Designing a minibinder for a DUF3848 protein

The target is a DUF3848 domain-containing protein from Agathobacter rectalis, possibly represented here by a single domain. The binding site spans helical segments and a loop, and mixes charged and hydrophobic side chains.

Target sequence: MDENVIEIKKQVRKVIELLEQRIILEPNRPILKTLYDRYMKAEEIISSNEDISKIMISGGCRAYLDAFSDYMNPLLGEMDKAEKMLSNLKK

Starting binder, 65 residues: MLEELKRKLKKAETNAERMQVAIQFGKENPQYKDEAVKILIEHLEDDDSEDDLRHIIGIVRKELQ

This is the structural model for those sequences.
Amino acid sequence: MDENVIEIKKQVRKVIELLEQRIILEPNRPILKTLYDRYMKAEEIISSNEDISKIMISGGCRAYLDAFSDYMNPLLGEMDKAEKMLSNLKK
Amino acid sequence: MLEELKRKLKKAETNAERMQVAIQFGKENPQYKDEAVKILIEHLEDDDSEDDLRHIIGIVRKELQ
């Protein structure tokens, strides 16, 4: 497995774990479920060696900023890292 | 103090992290809150859209008000 693919898979898993923790705290926020579902699909795509162009996590950091005001939450930074890694892989 | 801010901003990997660095610095050093915004603007990378960069700057201005 390519080293860059290993790294983005690890980053995607990190985001999933943070989303799971956040959903426990705020189960009635649909945007968190949407982000979670997208990241779970991203992990599936990567693990199945599918076309990475199918991954749809882009825009999640902005969606978070539009929905929440806890700007220091580490979830925000980890999502932005994952989106940047994906953008670099698609070059 | 401002050099430390610049180092942290250069070390950050993403504009979201740069936003977080600026917010924390400006809250810890209220005498430099205007400088924190100015220096953040100088260090934001253009790998986000201009609208997203403006959004980040607006958040920091609001948080340091």

The target's helices contribute Arg62, Leu65, Leu76, Asp80, Lys81 and Lys84, among others, and the loop contributes Tyr71, Met72 and Asn73. All structures and effects described here are computed predictions, assessed at the interface rather than measured. Each step modifies the current lead, initially the starting binder, and is compared with it.

Step 1. A16F/H55E scores below the starting design, which remains the lead. Originally, binder Ala16 in helix 2 rests against target Asp80 and hydrogen-bonds to it through the backbone, while binder His55 in helix 4 contacts target Arg62 and Leu65. The variant cannot be placed reliably on the target, and the effects of its substitutions cannot be separated.

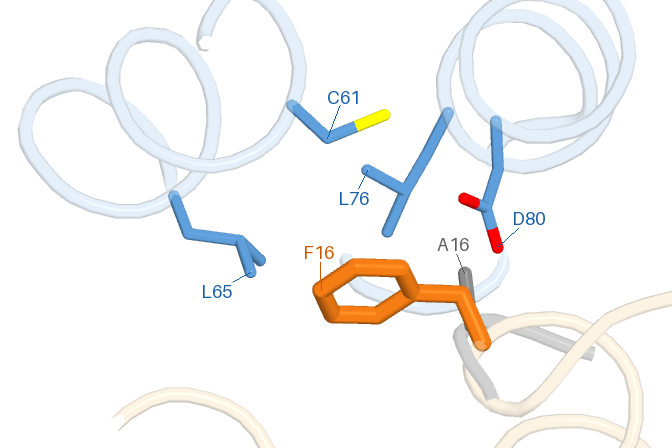
A16F near target Cys61, Leu65, Leu76 and Asp80, with the old side chain gray, the new one orange and target residues blue. Each close-up shows one of several predicted models, with close polar atoms joined by dashes; the text goes by what most predictions agree on, which may be fewer bonds.

Step 2. With A16I, predicted affinity increases, and the variant becomes the lead. Binder Ile16 loses the backbone bond to target Asp80 but still lies against that residue and now reaches Leu76, probably filling hydrophobic space that alanine leaves empty. Among other shifts, binder Asp48 gains a salt bridge to target Lys84, and binder Arg18 no longer sits near that like charge.

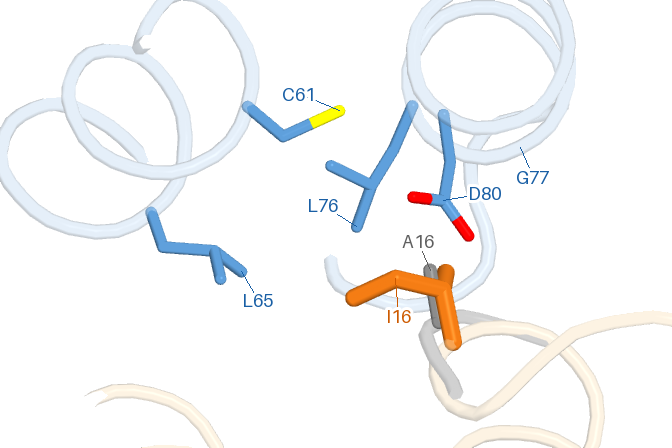
A16I beside target Leu65, Leu76, Gly77 and Asp80.

Step 3. E17I/D48K is expected to be a stronger binder, and both substitutions are carried forward. In helix 2, binder residue 17 trades a salt bridge with target Lys81 for nonpolar contact with it. In a binder loop, Lys48 gives up the aspartate's bridge to target Lys84 but turns a like-charge encounter with Asp80 into a salt bridge. Binder Glu13 and Ile16 also regain backbone bonds to the target. Relief of repulsion is a plausible contributor, although neither substitution is tested alone.

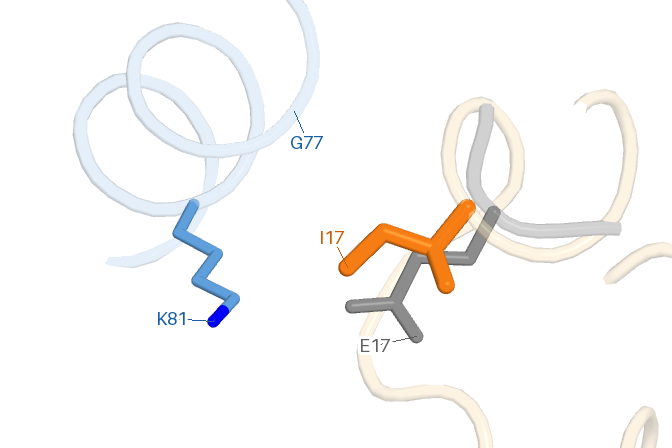
E17I with target Gly77 and Lys81.

Step 4. The predicted effect of E13W/E63F is strongly negative. Trp13, in a binder loop, keeps the backbone bond to target Lys84 and adds contact with Met85, but forfeits the glutamate's salt bridge to Lys81. In helix 4, binder Phe63 only grazes target Tyr71, against which Glu63 rests. Either loss could be responsible.

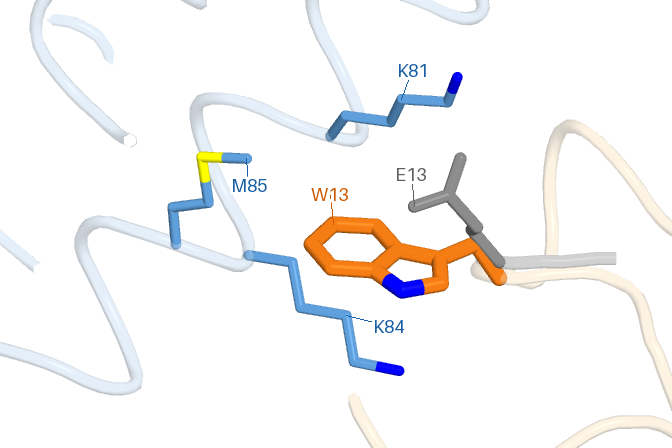
E13W with target Lys81, Lys84 and Met85.

Step 5. I16F scores far below the current lead. The binder's new ring retains the isoleucine's contacts and extends to target Cys61 and Leu65, while binder His55 loses its hold on target Arg62. The ring may be too bulky for this space, despite touching more of the target.

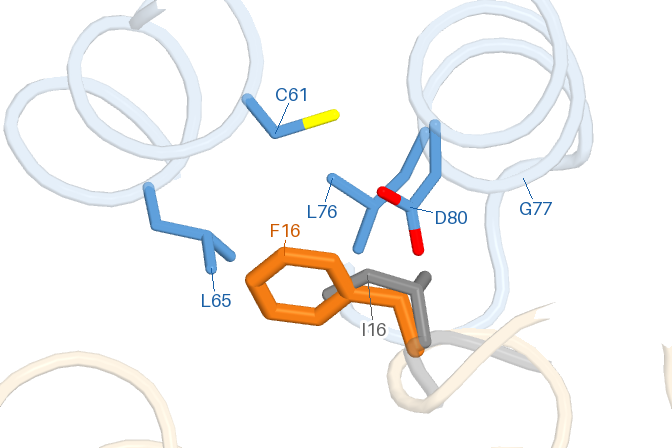
I16F among target Cys61, Leu65, Leu76 and Asp80.

Step 6. D51E leaves predicted affinity essentially unchanged and is not adopted. Asp51 in binder helix 4 forms a salt bridge with target Arg62, which the longer glutamate hardly reaches. Binder His55 also disengages from Arg62. These contacts appear dispensable, perhaps because binder Asp52 still pairs with the arginine.

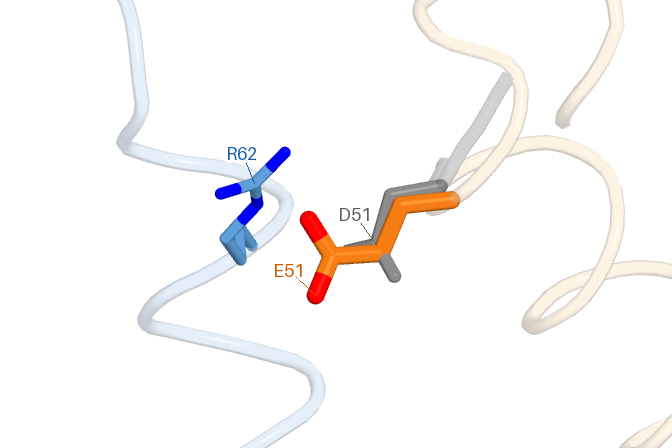
D51E beside target Arg62.

Step 7. E45M is inferior by the score. Glu45, in a binder loop, forms a salt bridge with target Lys84, whereas the uncharged methionine finds no lasting partner. Binder Gln20 also loses its hydrogen bond to the backbone of target Asn73. An acid seems better suited to this position.

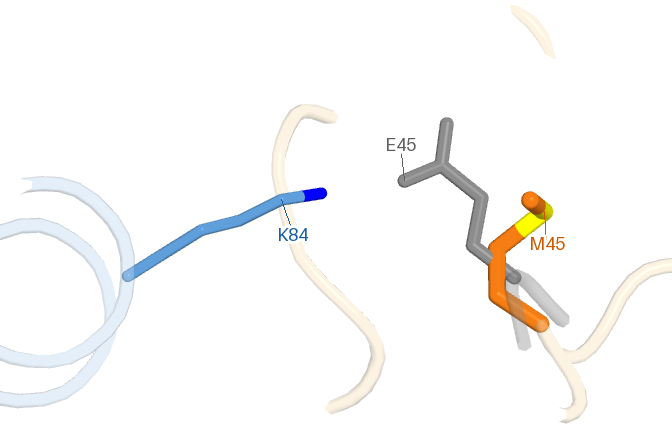
E45M near target Lys84.

Step 8. For H55Q the predicted effect is neutral, so the lead keeps histidine. Binder Gln55 stays against target Leu65 but exchanges the contacts with Arg62 for a hydrogen bond to Asp66. One polar partner apparently serves about as well as the other.

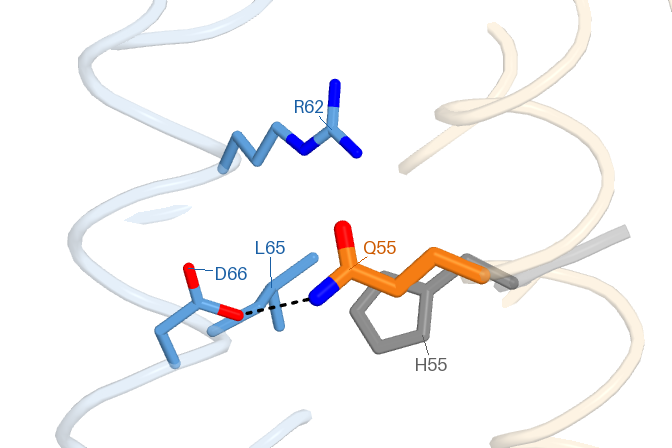
H55Q with target Arg62, Leu65 and Asp66.

Step 9. Predicted affinity decreases with Q24D/K48R. Binder residue 24, in helix 2, only brushes target Met72 in either form. Binder Arg48 keeps the salt bridge to target Asp80 and adds one to Glu83, but binder Gln20 loses its bond to target Asn73. The added charge pairing yields no net benefit, and the cause of the decline is unresolved.

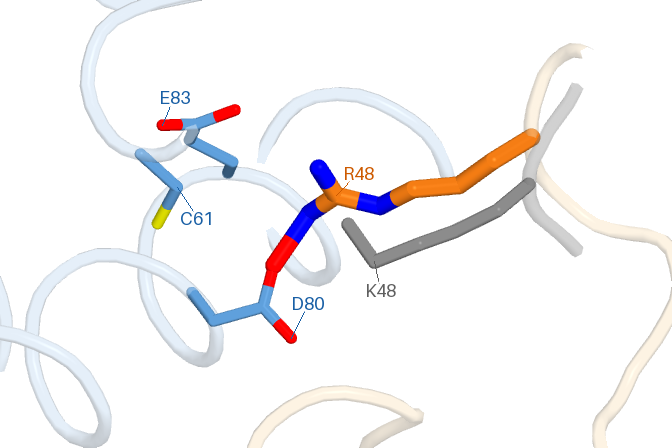
K48R with target Cys61, Asp80 and Glu83.

Step 10. E63Y is expected to be a much weaker binder. Tyrosine at this helix 4 position lies against target Tyr71, as the glutamate does, so the contacts do not explain the drop. Together with step 4, the result suggests that aromatic rings are poorly tolerated here.

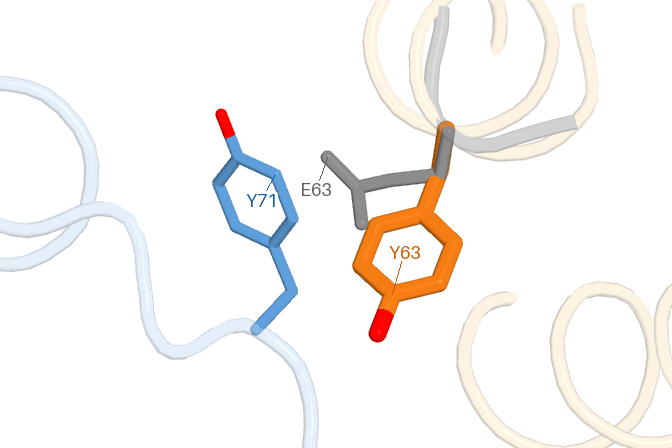
E63Y beside target Tyr71.

Step 11. I59Y is markedly inferior by the score. Both side chains at this position in binder helix 4 touch target Leu65 and Tyr71, but with tyrosine, binder His55 loses contact with Leu65. The larger ring probably crowds a hydrophobic patch that isoleucine already fits.

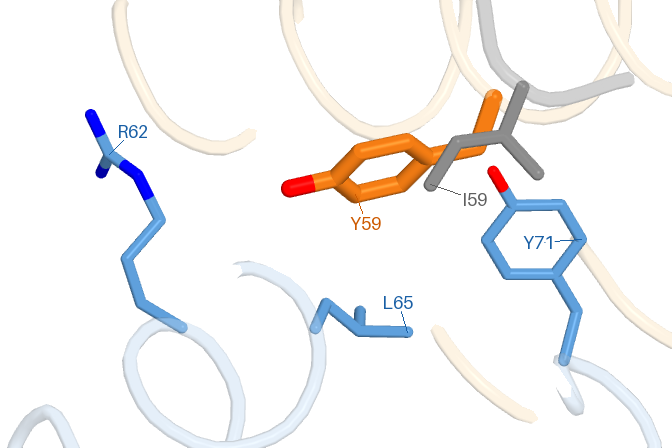
I59Y with target Arg62, Leu65 and Tyr71.

Step 12. With T14Y, predicted affinity decreases sharply. Thr14, in a binder loop, nestles against target Asp80, Lys81 and Lys84 and hydrogen-bonds to Asp80. Tyrosine touches only the lysines, and binder Glu13 and Ile17 both lose contact with Lys81, including the Glu13 salt bridge. Its bulk may displace the loop.

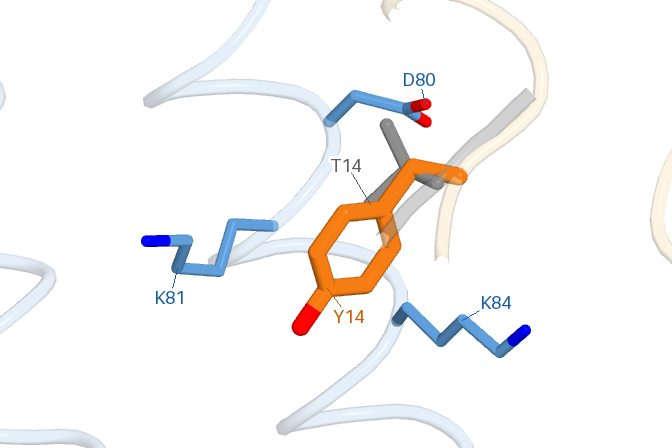
T14Y with target Asp80, Lys81 and Lys84.

Step 13. Q20M scores below the current lead. From helix 2, binder Gln20 hydrogen-bonds to the backbone of target Tyr71 and Asn73 while resting on Met72. Methionine keeps the Met72 contact and reaches Leu76 but cannot replace those bonds, which likely matter more than the added hydrophobic contact.

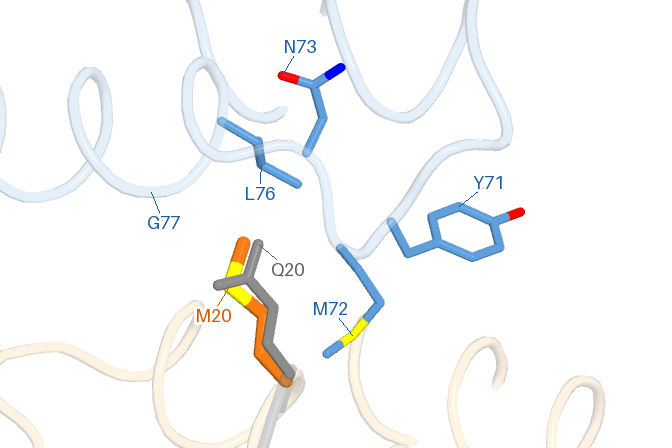
Q20M with target Tyr71, Met72, Asn73 and Leu76.

Step 14. E13Q/I16H has a strongly negative predicted effect. It removes the binder charge that pairs with target Lys81 and puts a polar ring where isoleucine meets target Leu76. No dependable binding arrangement emerges, so new contacts are unknown and neither substitution can be singled out.

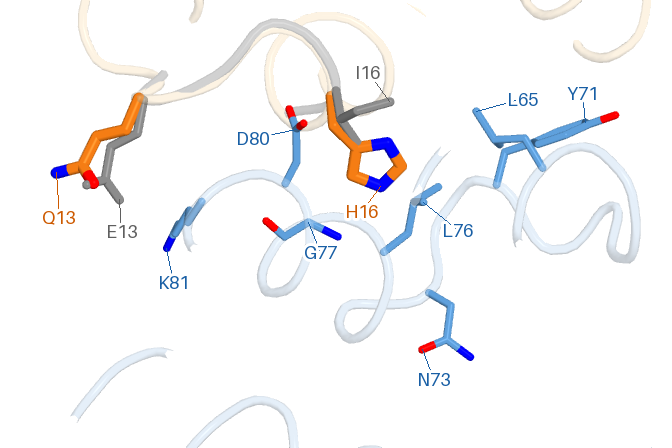
E13Q/I16H laid onto the current lead's pose, near target Leu76, Asp80 and Lys81.

Step 15. T14S scores far below the current lead. Binder Ser14 keeps the hydrogen bond to target Asp80 but loses the threonine's close fit against Asp80, Lys81 and Lys84. Binder Glu13 loses its salt bridge and Ile16 its backbone bond, and new contacts from binder Met19 and His55 do not compensate. The missing methyl group seems to help seat the loop.

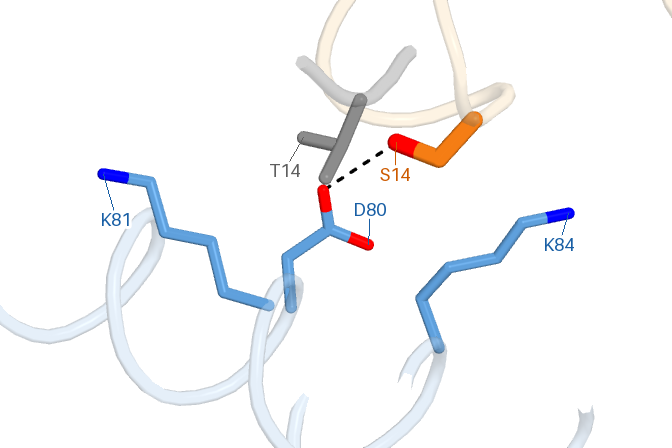
T14S with target Asp80, Lys81 and Lys84.

Step 16. Predicted affinity decreases greatly for D51T/I59T. In binder helix 4, the pair removes an acid facing target Arg62 and puts a smaller, polar side chain where Ile59 meets target Leu65 and Tyr71. The model finds no trustworthy placement. Step 6 suggests the salt bridge is expendable, which points tentatively to position 59, but I59T is not tested alone.

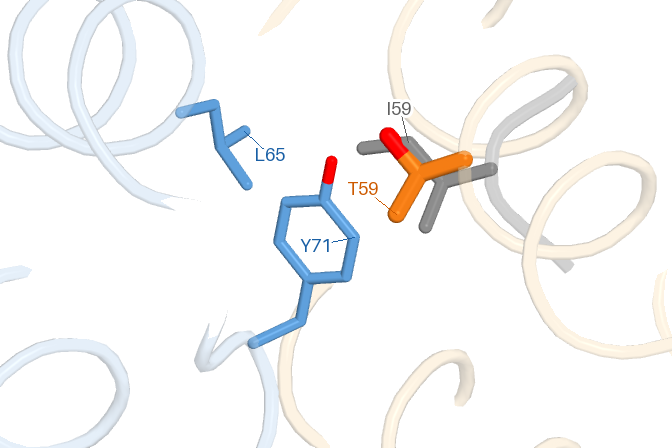
I59T with target Leu65 and Tyr71.

Step 17. T14V is far superior by the score and becomes the lead. Binder Val14 gives up the hydrogen bond to target Asp80 but stays against Asp80, Lys81 and Lys84. Binder Glu13 keeps its salt bridge and Ile16 gains contact with target Gly77, although Ile17 leaves Lys81. Valine is shaped like threonine, whereas serine is smaller and tyrosine larger. A compact, branched shape thus appears to matter most, with a methyl suiting the lysines' hydrocarbon stems better than a hydroxyl.

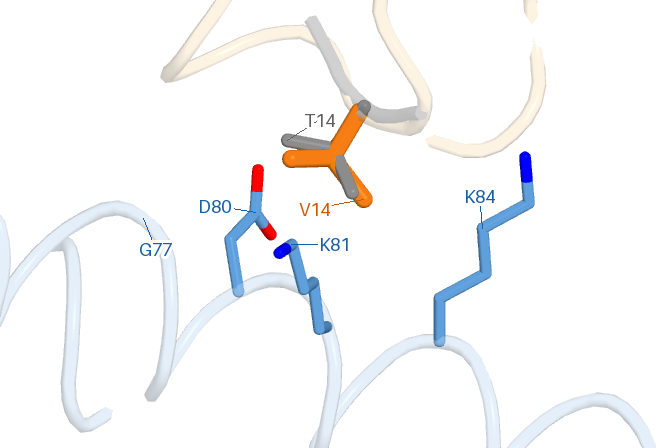
T14V with target Gly77, Asp80, Lys81 and Lys84.

The best design overall carries T14V/A16I/E17I/D48K. It scores far above the starting binder, and its interface is predicted with confidence.

Final sequence: MLEELKRKLKKAEVNIIRMQVAIQFGKENPQYKDEAVKILIEHLEDDKSEDDLRHIIGIVRKELQ

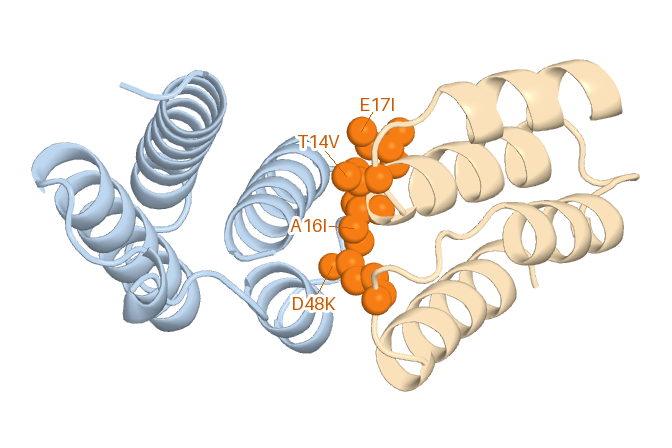
The final complex, with the target pale blue, the binder pale orange and side chains that differ from the start as orange spheres.

Against this target, the predictions favor branched aliphatic side chains at the binder's close-fitting positions: Val14 against target Asp80, Lys81 and Lys84, Ile16 against Leu76 and Gly77, and Ile59 against Leu65 and Tyr71. They also favor binder Gln20, whose amide bonds to the target's loop backbone, and Glu63 beside target Tyr71.

The preferred charges complement the target, with binder Glu13 facing Lys81, Glu45 and Asp47 facing Lys84, and Lys48 facing Asp80. Support for Glu13 and Lys48 comes only from paired substitutions, and Asp47 is untested. Near target Arg62, binder positions 51 and 55 tolerate similar polar replacements.

The predictions argue against aromatic rings at binder positions 14, 16, 59 and 63, against shrinking residue 14 to serine, and against replacing the polar groups at 20 and 45 with methionine.